Designing a minibinder for a Pleosporales thioesterase domain-containing protein

The surface covered by the binder consisted of a largely nonpolar helix and, beside it, the exposed edge of a beta strand. It belonged to a thioesterase domain-containing protein from Pleosporales. All structures here were predicted, and every shift in binding was computed from them rather than measured.

The target sequence, possibly one domain of the protein: MSGSLHGGAVALLFDICTSTAINAVNREGFWDTGHVSRNLNCTYMRPAPEGAKVFVESWVVHLGKRMGLTAGVMKLDSLDGKVCYSCEHGKASVGSSSL

The starting binder, 94 residues long: DDDEEEVGKAIIELFVAGSKGDDGFERALRKFQKALKRFLKKIKKKNGGKVLKRVVMAFSVPSFNVKKLRKFSDFGVTDDDDDPVVLFFFFKFV

Folding the sequences together gives this model.
Amino acid sequence: MSGSLHGGAVALLFDICTSTAINAVNREGFWDTGHVSRNLNCTYMRPAPEGAKVFVESWVVHLGKRMGLTAGVMKLDSLDGKVCYSCEHGKASVGSSSL
Amino acid sequence: DDDEEEVGKAIIELFVAGSKGDDGFERALRKFQKALKRFLKKIKKKNGGKVLKRVVMAFSVPSFNVKKLRKFSDFGVTDDDDDPVVLFFFFKFV
Repeated sequence: MSGSLHGGAVALLFDICTSTAINAVNREGFWDTGHVSRNLNCTYMRPAPEGAKVFVESWVVHLGKRMGLTAGVMKLDSLDGKVCYSCEHGKASVGSSSL
Repeated sequence: DDDEEEVGKAIIELFVAGSKGDDGFERALRKFQKALKRFLKKIKKKNGGKVLKRVVMAFSVPSFNVKKLRKFSDFGVTDDDDDPVVLFFFFKFV
């Protein structure tokens, strides 16, 4: 155990949180039938120690018909805290909306 | 609320499965996504259909042994003067 948040867990949390941002803004017939990752790029700036509180913030940068981009940051201790990690997450809609 | 609690339980199960390489990870992921979808639908109704610009999840960095996890949720809606609302989740791993 390294005493800090594992890099794989960082990627998982960003995947979950940025995907959730899409689901938070979707609607019937628009990104509501599933989406898959095209890429997930994480930047590791400083470790989040074991027991520390982290805030994972995510948002949609852009959603087109089939392709989207989301982004996220992890902040330590508060929403105004130091940035530990950041990510950009490319997504593709898997739904058939072309009818 | 019950849907909020289900999301919290599901994400804890998902994190435990992922950290241990549990073969139940895929099942846990589907449960989480289903619970989250139901919860987000309620939140969108409550906010009068306003677009949620940000999703925030908060939790404590987990220890290696996570069998005794405690979930804390603090669901708030934060609004800038002219901006849509932000949803907060707070989870604590013990």

The binder laid its second helix along the target helix, from target Ile16 to Ala24, and paired its first strand with the target strand around Val54 to Ser58. Each design was made from the best one so far, called the parent.

Design 1. With phenylalanine in place of Gly18, proline in place of Val51 and alanine in place of Ser63, the variant outperformed the parent in predicted binding. Gly18, in the first helix, had made no steady contact, whereas the new ring lay against target Gly8 and Leu12. In the loops, Pro51 still met target Val25, position 63 still grazed target Glu50, and binder Leu52 gained a backbone hydrogen bond to target Ala24. Covering more nonpolar surface may have helped, though no change was tested alone. All three were kept.

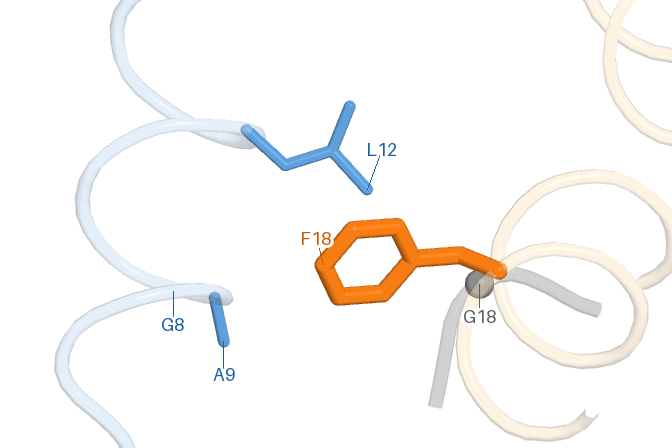
Phenylalanine (orange) in place of Gly18 (gray), with target Gly8, Ala9 and Leu12 in blue. In every panel, a dashed line is a polar contact in that particular model; the description keeps to bonds found in a majority of the models.

Design 2. What lysine in place of Arg54 did, basically, was leave modelled binding about as it was. On the first strand, arginine had formed a salt bridge with target Glu57 and rested on Trp59, while lysine only brushed Glu57 and Ser58. Binder Val61 also lost its packing against target Val54. These contacts were apparently dispensable here, and the parent stayed.

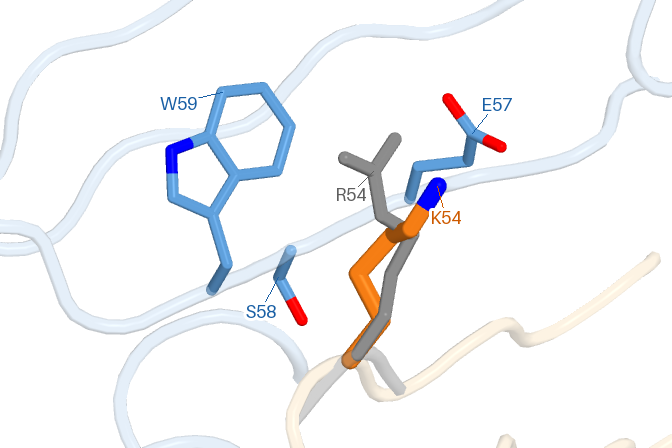
Lysine in place of Arg54, beside target Glu57, Ser58 and Trp59.

Design 3. Putting leucine in place of Phe18, histidine in place of Arg54 and isoleucine in place of Val61 was expected to weaken binding. In the parent, Phe18 covered target Gly8 and Leu12, Arg54 paired with target Glu57, and Val61 nestled among target Leu5, Pro49, Glu50 and Val54. The variant could not be placed reliably, so its contacts offered no explanation. It was dropped.

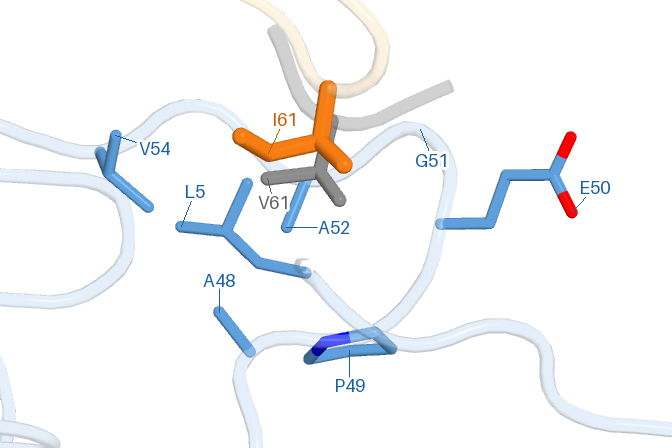
Isoleucine in place of Val61, among target Leu5, Pro49, Glu50 and Val54.

Design 4. The variant with proline in place of Phe15 and lysine in place of Phe25 fell short of the parent in computed binding. Phe15 had rested on target Leu12 and Leu13, while Phe25 had just reached Leu12. The new arrangement was uncertain. Proline may have disturbed the first helix, or lysine may have suited the nonpolar patch poorly. Neither was kept.

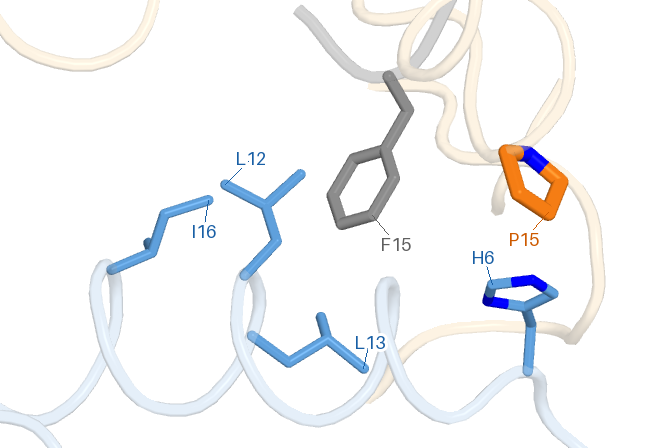
Proline in place of Phe15, overlaid on the parent's pose near target Leu12, Leu13 and Ile16.

Design 5. What arginine in place of Phe32, asparagine in place of Leu52 and lysine in place of Phe90 did was sharply reduce predicted binding. Phe32 had covered target Ile16, Leu52 had held target Ala24 through packing and a backbone hydrogen bond, and Phe90 had grazed target Phe55. No trustworthy pose emerged. Trading greasy side chains for polar ones was a plausible cause, and the set was discarded.

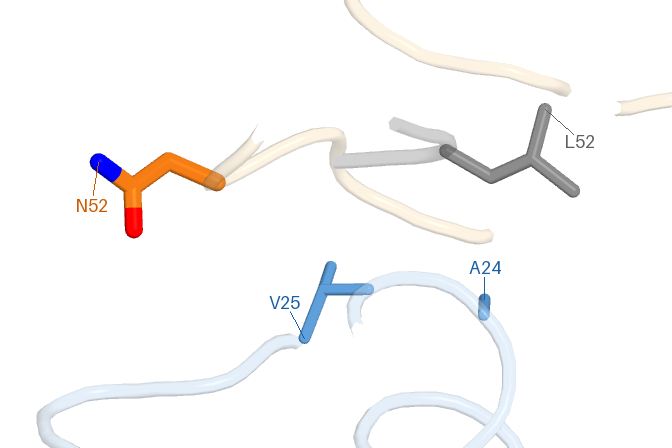
Asparagine in place of Leu52, overlaid on the parent's pose near target Ala24 and Val25.

Design 6. Introducing phenylalanine in place of Lys44 and leucine in place of Ser60 was predicted to loosen binding. From the second helix, Lys44 had hydrogen-bonded to target Asn23 and Asn26, whereas phenylalanine, whose ring cannot donate such bonds, found no lasting contact. Leu60 leaned on target Lys53, but binder Met57 lost target Ile16. The missing hydrogen bonds may have contributed, and the parent stood.

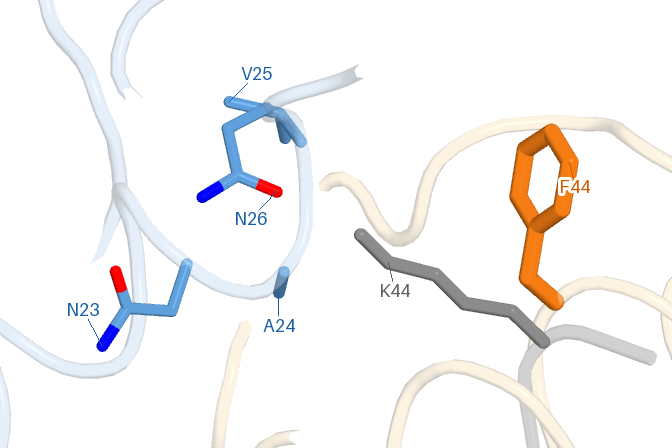
Phenylalanine in place of Lys44, with target Asn23 through Asn26.

Design 7. With lysine in place of Phe59, arginine in place of Ser60 and glycine in place of Phe64, the variant underperformed the parent in modelled binding. Phe59 had sat against target Leu13 and Val56, Ser60 near target Lys53, and Phe64 against target His6. Without a dependable pose, lost aromatic packing and repulsion from Lys53 remained only possibilities. Nothing was carried forward.

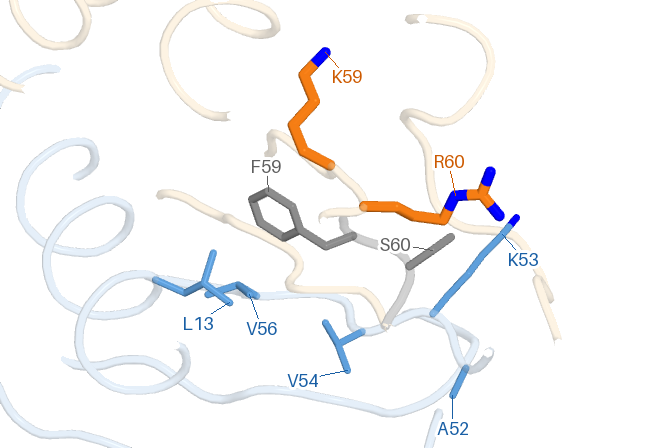
Lysine in place of Phe59 and arginine in place of Ser60, overlaid on the parent's pose near target Leu13, Lys53 and Val56.

Design 8. What lysine in place of Leu29 did was boost predicted binding. The leucine, in the second helix, had no steady partner, but lysine formed a salt bridge with target Asp15. Binder Lys37 also gained a hydrogen bond to the backbone of target Asp32. A long, positive side chain seemed to suit this acidic spot on the target helix, and the design became the parent.

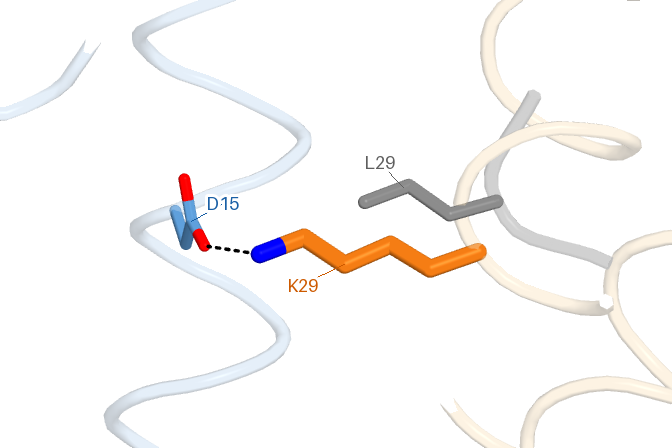
Lysine in place of Leu29, with target Asp15.

Design 9. Putting valine in place of Leu14 and serine in place of Phe64 was expected to make binding much weaker. Leu14 had only skimmed target Leu12, while Phe64, in a loop, had covered target His6 and Ala9. The variant's placement was unresolved. Valine may have unsettled the first helix, since it favors helices less than leucine does, but the two effects could not be separated. The pair was dropped.

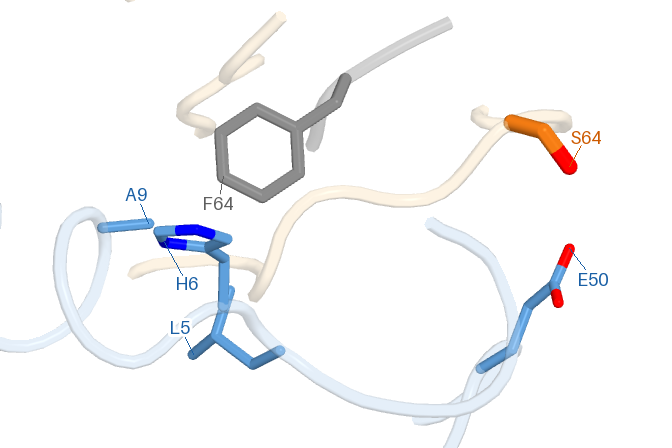
Serine in place of Phe64, overlaid on the parent's pose near target Leu5, His6 and Ala9.

Design 10. The variant with isoleucine in place of Val56 trailed the parent in computed binding. Both side chains met target Glu57 and Leu79, so local contacts did not explain the difference. Farther along, binder Phe64 lost target His6 and Ala9, perhaps reflecting a small shift caused by the extra bulk. Valine stayed.

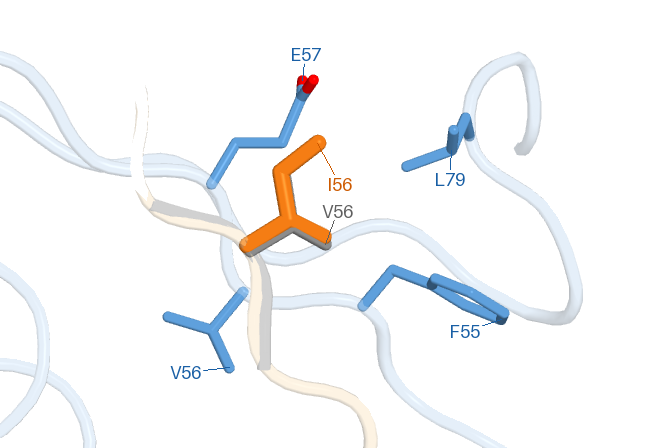
Isoleucine in place of binder Val56, beside target Phe55, Glu57 and Leu79.

Design 11. What threonine in place of Val55 did was cut predicted binding severely. From the first strand, valine had fitted against target Cys17, Thr20 and Ala21. Threonine kept Thr20 and the backbone pairing with target Ser58, but lost Cys17, Ala21 and another hydrogen bond to Ser58. Because the side chains are similar in shape, the likely cost was a hydroxyl in a mostly nonpolar pocket. Despite new packing by binder Phe15 and Phe88, the change was rejected.

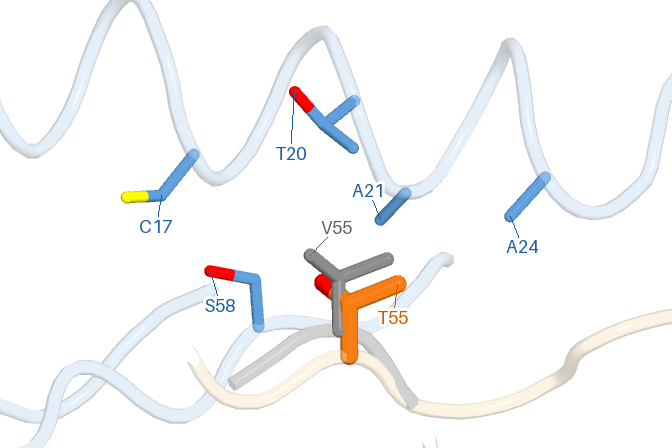
Threonine in place of Val55, with target Cys17, Thr20, Ala21 and Ser58.

Design 12. Introducing histidine in place of Phe32 and glutamine in place of Arg54 was predicted to weaken binding. Histidine still touched target Ile16, and glutamine rested on target Trp59 without the salt bridge to Glu57. Binder Lys29, Lys37 and Val55 also lost their links to target Asp15, Asp32 and Cys17, respectively. Since losing the Glu57 bridge had been tolerated in design 2, these wider losses may have mattered more. The parent remained.

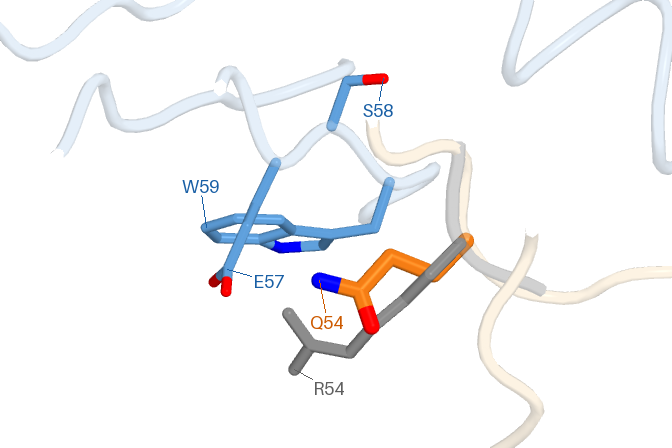
Glutamine in place of Arg54, beside target Glu57, Ser58 and Trp59.

Design 13. With leucine in place of Gln33 and aspartate in place of Ser60, the variant far outperformed the parent in modelled binding. Gln33 had lacked a stable contact, whereas leucine settled on target Ile16 and Ser19. Aspartate turned a glancing contact with target Lys53 into a salt bridge. Binder Lys29 and Lys37 gained packing on the target helix, while Leu52 lost some. Both changes looked chemically well matched, though neither could be credited alone, and both were kept.

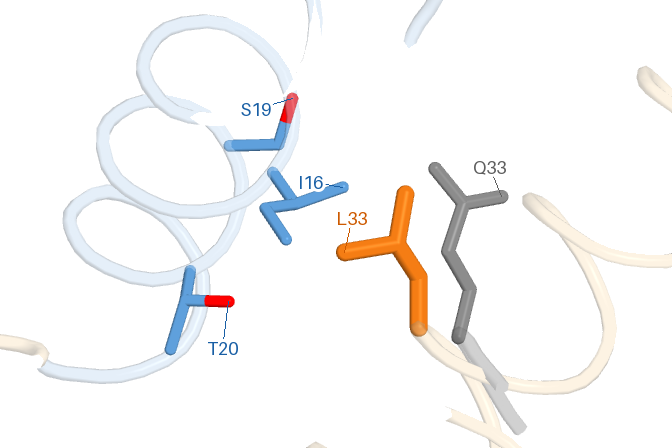
Leucine in place of Gln33, with target Ile16, Ser19 and Thr20.

Design 14. What arginine in place of Lys44 and serine in place of Phe64 did was strengthen predicted binding. Arginine preserved lysine's hydrogen bonds to target Asn23, Ala24 and Asn26 and also reached Val25. Serine gave up the ring's contacts with target Leu5 and Ala9. Arginine's longer reach may have outweighed that loss, and both changes went forward.

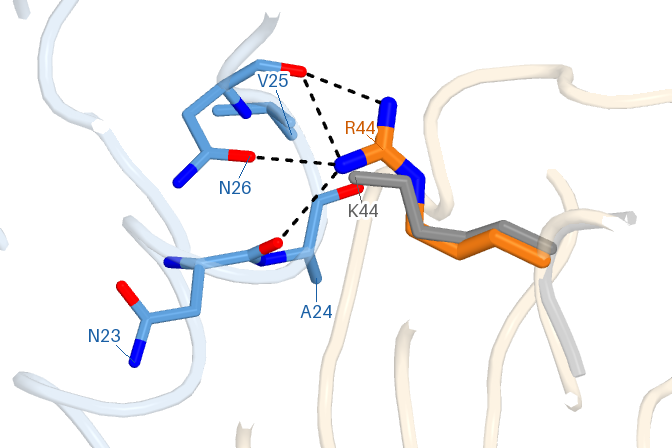
Arginine in place of Lys44, with target Asn23 through Asn26.

Design 15. Putting lysine back in place of Arg44 was expected to make binding far weaker. Lysine still bonded to target Asn23 and Asn26, but lost the hydrogen bond to Ala24 and the packing on Val25. Binder Pro51 also left Val25, Leu52 exchanged its backbone bond to Ala24 for packing, and Leu87 left target Leu79. This lone reversal pointed to arginine as the source of the previous gain, perhaps by steadying the neighboring binder loop. Arginine stayed.

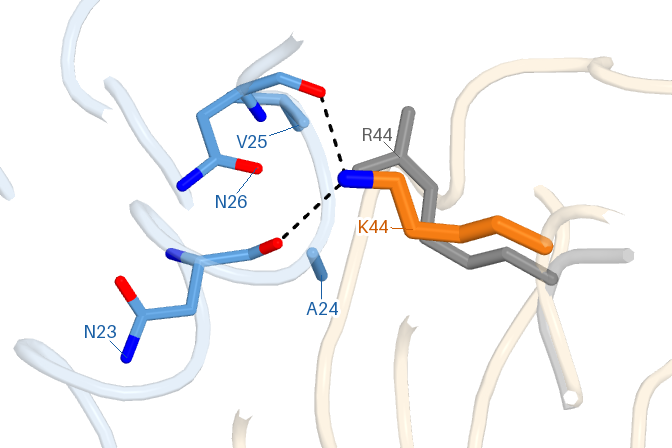
Lysine in place of Arg44, with target Asn23 through Asn26.

Design 16. With lysine in place of Arg54, glycine in place of Ala63 and leucine in place of Phe90, the variant underperformed the parent in computed binding. Lysine again lost the hold on target Glu57 and Trp59, glycine lost alanine's contact with target Leu13, and leucine merely brushed target Lys53. Binder Val55, Leu87 and Phe91 also shed contacts. Lysine alone had been neutral earlier, suggesting that the other changes or the combination were responsible. None was kept.

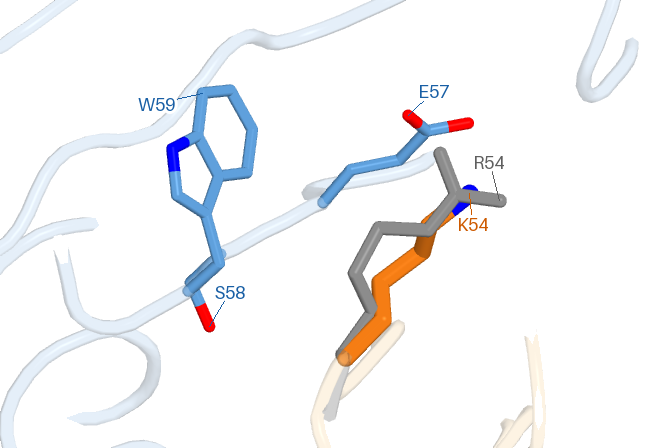
Lysine in place of Arg54, beside target Glu57, Ser58 and Trp59.

The best overall was design 14, with a confidently modelled interface and far better predicted binding than the start. Its sequence was: DDDEEEVGKAIIELFVAFSKGDDGFERAKRKFLKALKRFLKKIRKKNGGKPLKRVVMAFDVPASNVKKLRKFSDFGVTDDDDDPVVLFFFFKFV

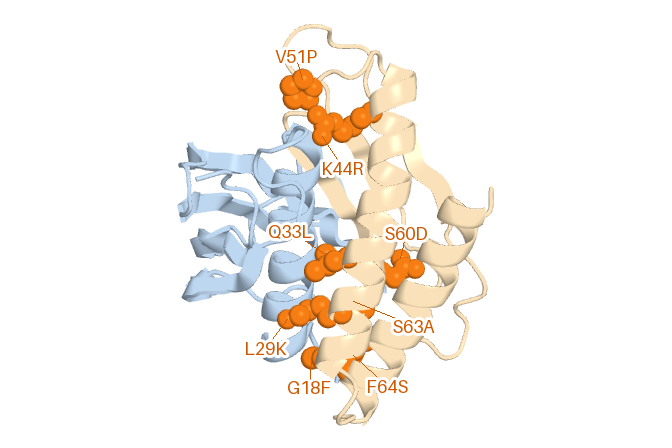
The final complex, with the target pale blue, the binder pale orange and side chains that differ from the start as orange spheres.

The predictions favored a binder strand paired with the target's strand edge, carrying nonpolar Val55, Met57, Phe59 and Val61, while binder Phe15, Phe18, Phe32 and Leu33 covered the target helix around Leu12 and Ile16. At the borders they favored lysine at 29 facing target Asp15, aspartate at 60 facing target Lys53, and arginine at 44 bonding to the end of the target helix. Single changes supported Lys29, Arg44, Val55 and Val56, while the other preferences rested on contacts and grouped changes. They argued against a hydroxyl at binder position 55, extra bulk at 56, lysine instead of arginine at 44 and, less certainly, proline in the first helix or charged side chains on the nonpolar face.